# Fitting a nanobody to an Rrf2 family protein

How does a binder grip a surface where strands, loops and part of a helix meet, and where greasy side chains lie among charged ones? It has to cover the hydrophobic groups while giving buried polar groups partners to replace water. That is the problem posed by this site on an Rrf2 family protein from Desulfovibrio.

Target sequence: MKLSAKTRYAARILFYMAKHVMNEPISSNLLAAKTGISSQFIEQILRQLRLAGITGSVRGAKGGHILLRKPEELTFGCIVKLMEGGIELAGCLENPRNCSRFGDCAVRKAWESLQGTLDGALESITMEDLLRDKELFSAL

Starting nanobody (VHH): QLQLVESGGGLVQAGGSLRLSCTASGSTLAMGWFRQGPGKEREFVAVIRSDDDSTYYVDSVKGRFTISRDNAKNTLYLQMNSLKSEDTAVYYCAAIGEGRGEFAYWGKGTRVTVSS

Modelled complex:
């Protein structure tokens, strides 16, 4: 299982917007230039973020995009859920009737436990954590 | 149904000040002021995020206008100082409600006229 390019790009867009708090909305062209994401992909991702209420769109001359959530509220879990529909470790977690009754109860419980750990980890890592991670910038 | 009611428009001399108010009937993700001058398209003036009061301004008003909120009264303000004739416009309160990140809710507007 691999995260899609759109999911990774969404994280990059949100990180850039959180890092570069400006007194004006950020155009999609500026976002594309600064993140290295193609114009086609950036418009798709920004639309998804806007429809989810994570970013806002300010129309008209000098308009652009703004964040609607604090960086500490922007979790990798919310990004993955928005862009991928979430991550399921096993199909039987969605539909328990796909599981055999004999061995699957113990194995299903193990998958449920692992799923809970994954979900918890995704919700624990935020854009704010990335902003405070000096290891990425002090090592340069 | 989020409702927005503006007040505070009027006639003012150039260099003067005016304070606009806008009361919202419900929760918002962001609120802002937009304006439409004579013969011009509507333009954004200032926006404030509801979660942390981060602000955004168009360049032409930076240092002169201040957007703010009073959460207890669910009221948005625009303090306009050092007014110029080009600030003459109908000023609209607008909001992004719950859900989509679009300014979908608009007040009826309040007229500001700056005389020389």

All structures and outcomes here are computed, not measured. Residues are numbered sequentially along each chain, without an antibody numbering scheme. Each step makes its substitutions in the current lead, the best design up to that point, and is compared with it.

## Step 1: G101S

Is the G101S variant predicted to be better, worse or tied?

Result: Far worse. Binder Gly101, in the third binding loop (CDR3), forms backbone-to-backbone hydrogen bonds with target Arg50 and Ser57. With serine, no reliable binding arrangement emerges. Glycine may allow a close approach or backbone shape that a side chain hinders. The starting design remains the current lead.

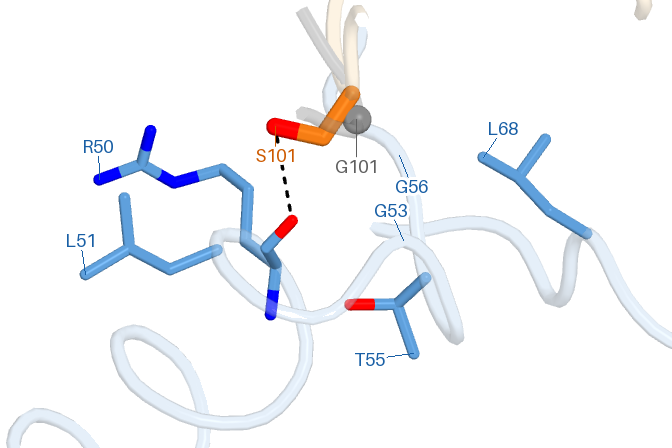
G101S near target Arg50, Thr55 and Gly56, with the old residue gray, the new one orange and the target's residues blue. The close-ups each come from a single predicted structure, whose polar contacts are dashed; a bond that most other predictions lack is treated as absent in the text.

## Step 2: D51S

Is D51S neutral as far as predicted binding goes?

Result: No, it is beneficial. Binder Asp51, in CDR2, rests against target Lys70 and hydrogen-bonds to its backbone, but lies near the negative target Glu73. Serine keeps the packing and gives up both the bond and the charge. Relief from repulsion plausibly outweighs the lost bond. D51S is carried forward.

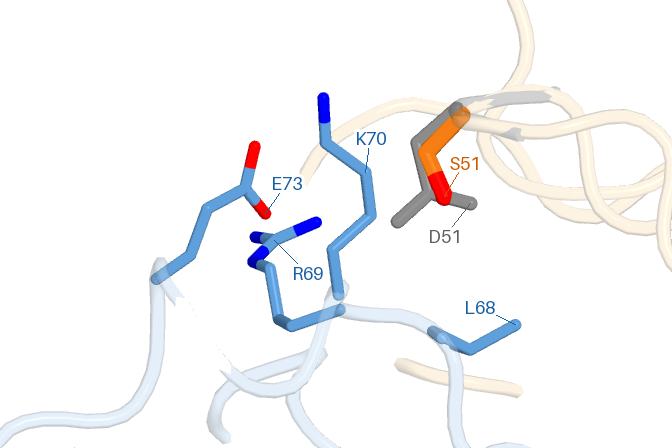
D51S beside target Lys70 and Glu73.

## Step 3: G99Q

Is G99Q expected to compromise binding?

Result: Yes, predicted binding is weaker. Binder Gly99 shares a backbone hydrogen bond with target Gly53, whereas glutamine finds no lasting partner. Binder Leu29 gains contact with target Gly53, but binder Phe34, Phe44 and Tyr56 lose contact with target Val58, Pro25 and Ile66, respectively. The cost may lie in this wider loosening. Gly99 stays.

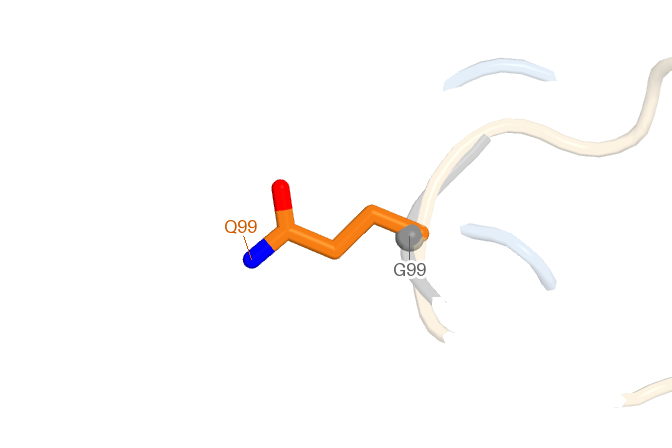
G99Q, with no target residue near enough to draw.

## Step 4: R100A and G101N

Which prediction fits R100A with G101N: better, worse or tie?

Result: Far worse. Binder Arg100 lies against target Leu51, while alanine only grazes target Leu68. Binder Asn101 still hydrogen-bonds to the backbone of target Arg50 and Ser57, and new contacts form with target Leu67 and Arg69, but binder Glu102 stops packing against target Arg50. The loss cannot be assigned to either substitution, and both are dropped.

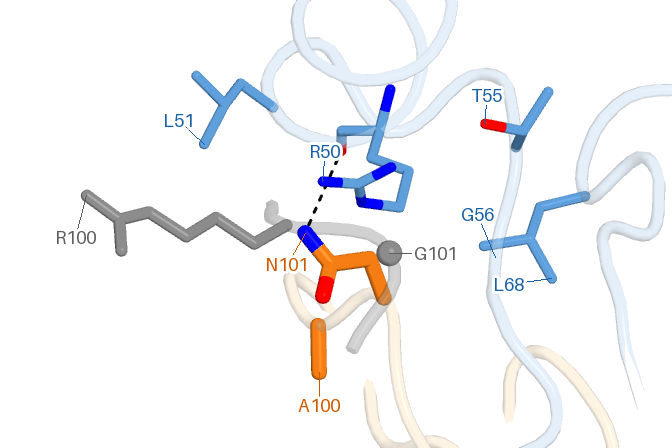
R100A and G101N near target Arg50, Leu51 and Leu68.

## Step 5: S51D and F103W

Is S51D with F103W neutral for predicted binding?

Result: No, it is very detrimental. In the current lead, Ser51 meets target Lys70, and Phe103 brushes target Ser57 and Val58. The variant cannot be placed reliably on the target. Restoring aspartate undoes an earlier gain, and tryptophan may be too bulky, but their shares are unresolved. Neither is kept.

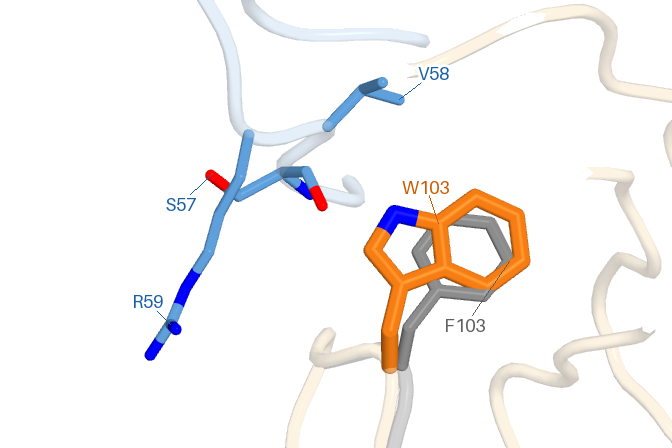
F103W near target Ser57, Val58 and Arg59, with the variant laid onto the earlier design's pose.

## Step 6: R100G

Does R100G compromise modelled binding?

Result: Yes, it does. Binder Arg100's packing against target Leu51 gives way to faint contacts with target Arg50 and Gly53, and binder Glu102 loses its packing against target Arg50. A side chain here probably helps cover the leucine and steady the loop. The current lead is unchanged.

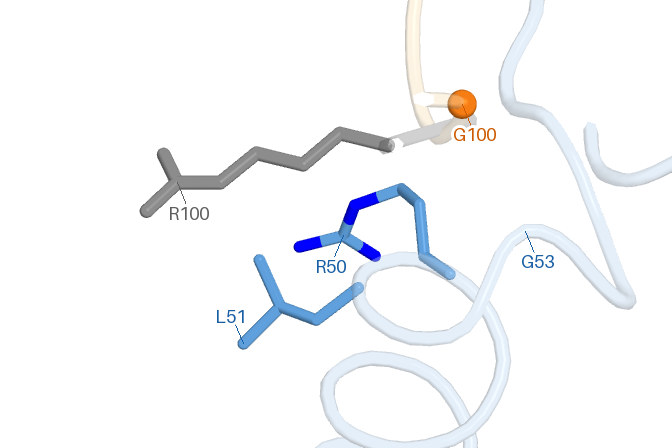
R100G beside target Arg50, Leu51 and Gly53.

## Step 7: S51D and A104D

Is S51D with A104D predicted to be better, worse or tied?

Result: Far worse. Binder Ala104 has no steady partner, and aspartate there gains a salt bridge to target Arg59. However, the nanobody sits differently, and its residue 51 loses hold of target Lys70. A new salt bridge need not improve the whole interface. Both substitutions are discarded.

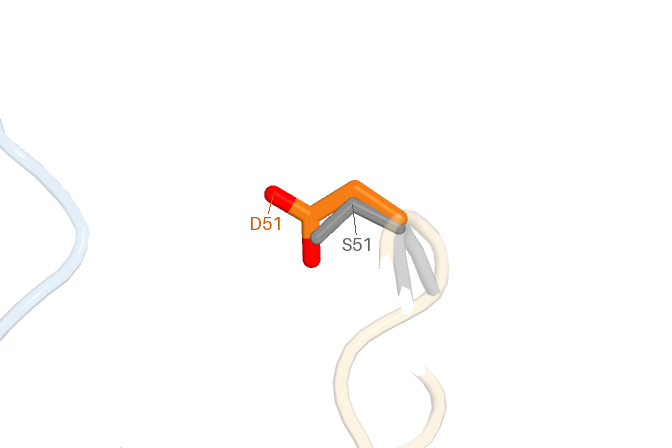
S51D with the old binder laid onto the new pose and no target residue close enough to show.

## Step 8: L29Y

Is L29Y a neutral change for computed binding?

Result: No, it is detrimental. Binder Leu29, in CDR1, sits against target Leu68, and so does tyrosine. The contacts do not explain the loss, though a branched aliphatic group may fit better than a polar-tipped ring. Leucine stays.

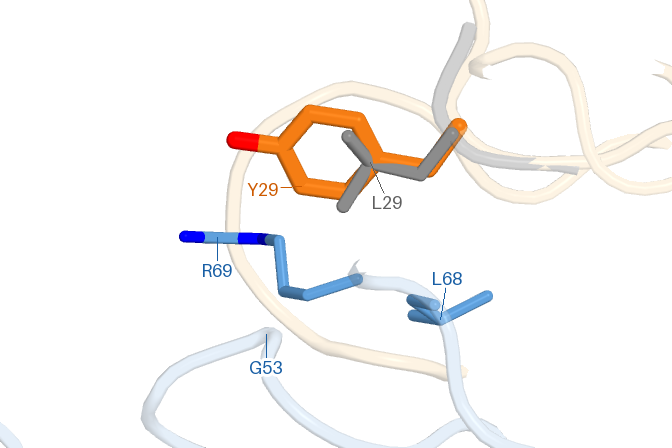
L29Y near target Gly53, Leu68 and Arg69.

## Step 9: G101A

Is G101A predicted to compromise binding?

Result: Yes, severely. Binder Gly101 pairs with the backbone of target Arg50 and Ser57, but the alanine variant yields no dependable complex. Even a methyl group is poorly tolerated, suggesting a need for glycine's compactness or backbone freedom. Glycine is retained.

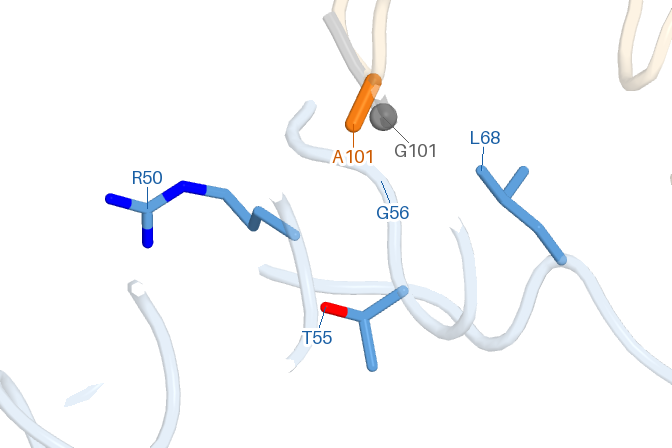
G101A among target Arg50, Thr55, Gly56 and Leu68.

## Step 10: R49L and Y56E

Better, worse or tie: what is predicted for R49L with Y56E?

Result: Far worse. Binder Arg49 hydrogen-bonds to the backbone of target Leu67 and leans on Leu67 and Leu68. Binder Tyr56 covers target Asn23, Glu24, Pro25 and Ile66. With both replaced, the nanobody's placement becomes uncertain. Leucine's side chain cannot donate a hydrogen bond, and glutamate trades a ring for a charge, so either could be responsible. The pair is dropped.

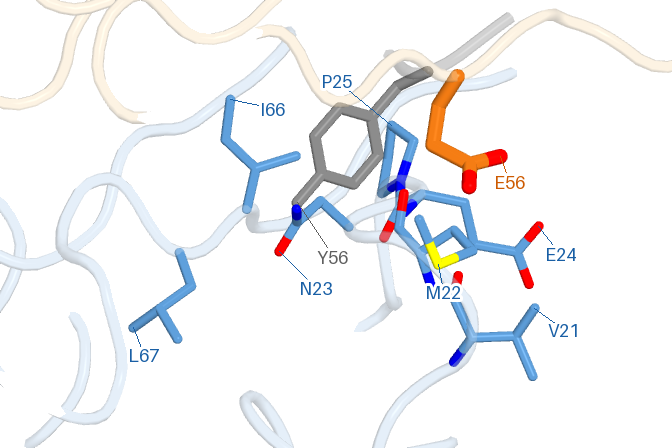
Y56E near target Asn23, Glu24, Pro25 and Ile66.

## Step 11: Y56W

Is Y56W neutral as far as predicted binding goes?

Result: No, it is beneficial. Like the binder's tyrosine, tryptophan lies against target Asn23, Glu24, Pro25 and Ile66. The partners are unchanged, so the gain may come from a larger ring covering them more fully, particularly the nonpolar proline and isoleucine. Y56W joins D51S in the current lead.

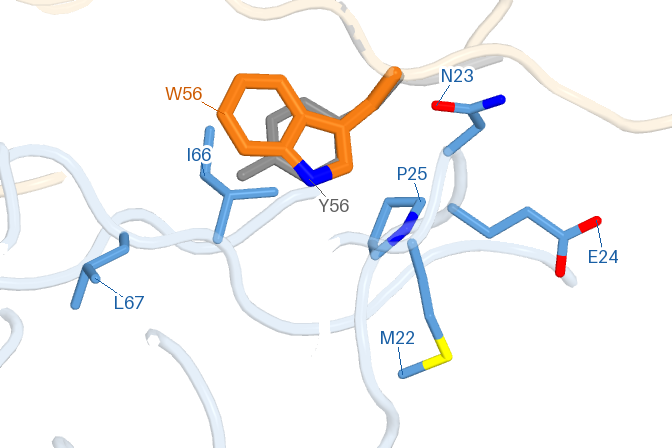
Y56W beside target Asn23, Glu24, Pro25 and Ile66.

## Step 12: T55H

Does T55H compromise predicted binding?

Result: No, it stays about the same. Binder Thr55 skims target Asn23, while histidine rests on target Met22. This contact apparently adds little, and T55H is not adopted.

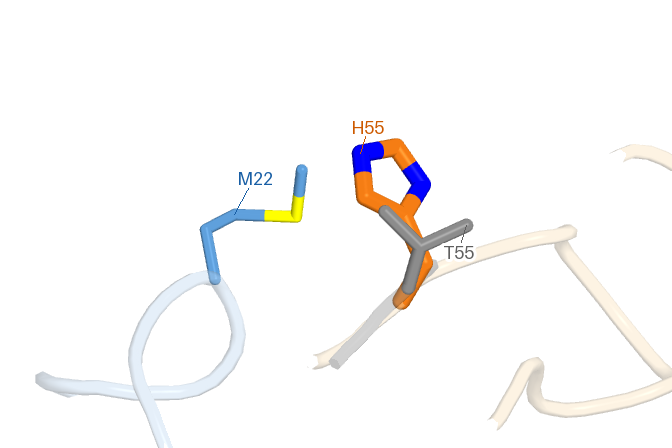
T55H next to target Met22.

## Step 13: G99Q

In a lead that now carries Trp56, is G99Q predicted to be better, worse or tied?

Result: Roughly tied. Binder Gly99's backbone bond to target Gly53 gives way to glancing contacts with target Leu51, Ala52 and Gly53. The distant packing losses of step 3 do not recur, perhaps because binder Trp56 holds the interface more firmly. A substitution's effect can depend on its background. Gly99 stays.

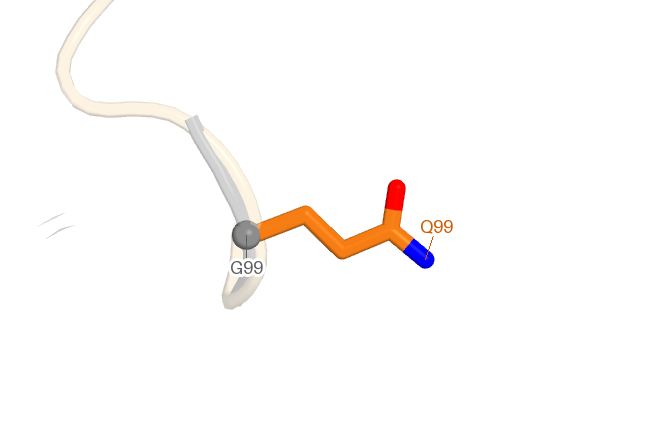
G99Q, with no target residue within drawing distance.

## Step 14: A30I

Is A30I neutral for modelled binding?

Result: No, it is highly detrimental. Binder Ala30 makes only slight contact with target Leu68, yet the isoleucine variant has no convincing bound position. The branched side chain may crowd the interface or disturb the nanobody's own packing. Alanine stays.

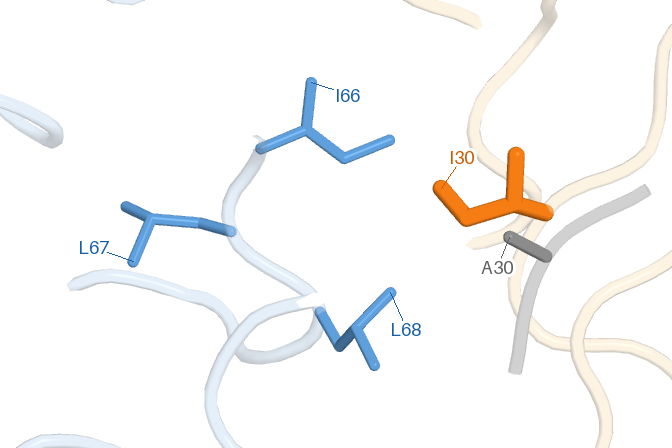
A30I near target Ile66, Leu67 and Leu68.

## Step 15: G101R and E102M

Is G101R with E102M expected to compromise binding?

Result: Yes, greatly. Binder Gly101 supplies backbone bonds to target Arg50 and Ser57, while binder Glu102 packs against that arginine and forms a salt bridge with it. The variant gives no trustworthy complex. Losing glycine could suffice, judging by earlier steps, so methionine's effect is unknown. Neither is kept.

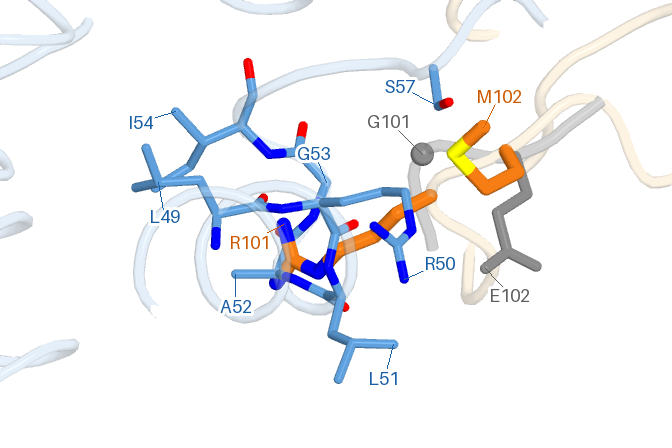
G101R and E102M near target Arg50 and Ser57, with the variant laid onto the earlier design's pose.

## Step 16: W56E

Which prediction fits W56E: better, worse or tie?

Result: Far worse. Binder Trp56 covers target Asn23, Glu24, Pro25 and Ile66, and with glutamate the nanobody no longer docks reliably. Lost aromatic surface and repulsion from target Glu24 are both plausible causes. Unlike step 10, this isolates glutamate at position 56 as unfavorable. Trp56 stays.

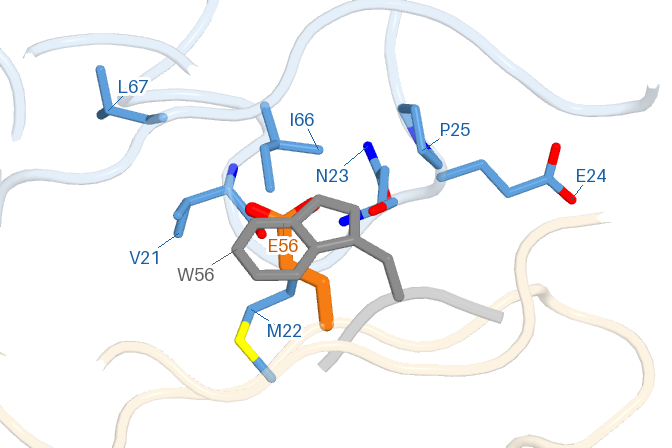
W56E beside target Asn23, Glu24, Pro25 and Ile66.

## Step 17: S54L and R100D

Is S54L with R100D neutral for predicted binding?

Result: No, it is beneficial. Binder Ser54 has no lasting contact, whereas leucine reaches the hydrophobic target Val21. Binder Asp100 preserves arginine's packing against target Leu51 and adds a salt bridge to target Arg50. Both changes make chemical sense, but neither is tested alone, so the credit belongs to the pair. Both enter the current lead.

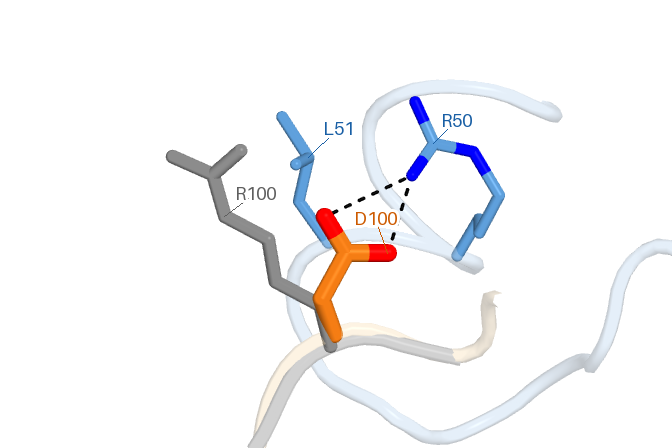
R100D beside target Arg50 and Leu51.

## Step 18: T55S

Does T55S compromise computed binding?

Result: No, it is essentially intact. Binder Thr55 grazes target Met22 and Asn23, and serine only the latter. Binder Phe44 gains contact with target Lys62, and binder Trp56 a hydrogen bond to the backbone of target Met22, without clear benefit. Threonine stays.

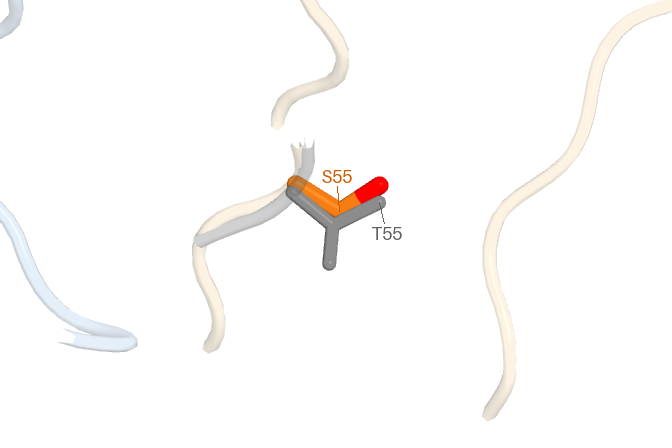
T55S, with no target residue near enough to show.

## The final design

The best design carries D51S, S54L, Y56W and R100D. It is predicted to bind far better than the starting nanobody, and its interface is modelled with confidence.

Final sequence: QLQLVESGGGLVQAGGSLRLSCTASGSTLAMGWFRQGPGKEREFVAVIRSSDDLTWYVDSVKGRFTISRDNAKNTLYLQMNSLKSEDTAVYYCAAIGEGDGEFAYWGKGTRVTVSS

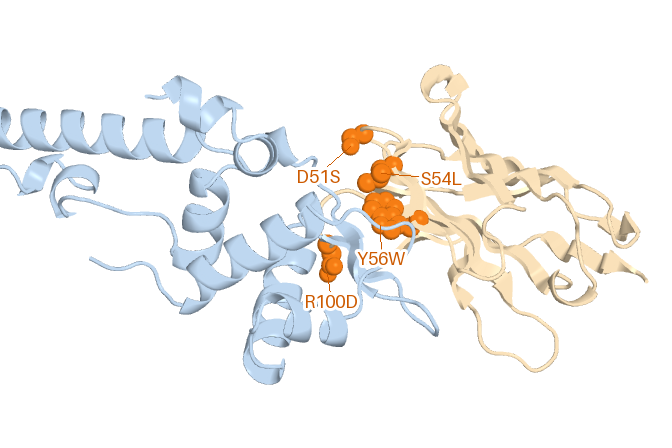
The final complex, with the target pale blue, the binder pale orange and side chains that differ from the start as orange spheres.

## What this target wants from a binder

The predictions favor a CDR3 that pairs closely with the target's backbone. Keep glycine at binder position 101, opposite target Arg50 and Ser57; the need for glycine at binder position 99 depends on context. Acidic side chains appear to suit the surroundings: in the final model, binder Asp100 and Glu102 form salt bridges to target Arg50, and the glutamate also reaches target Arg59.

They also favor a large aromatic at binder position 56, tryptophan over tyrosine, against target Pro25 and Ile66. Small, neutral serine suits binder position 51 near target Glu73. Binder Leu54, against target Val21, is supported only together with Asp100. Around target Leu68, the favored design keeps binder Leu29, a small Ala30, and Arg49, which also bonds to the target's backbone.

The predictions argue against adding a side chain at binder position 101, placing an acid at 51 or 56, enlarging 29 or 30, or trimming 100 to glycine.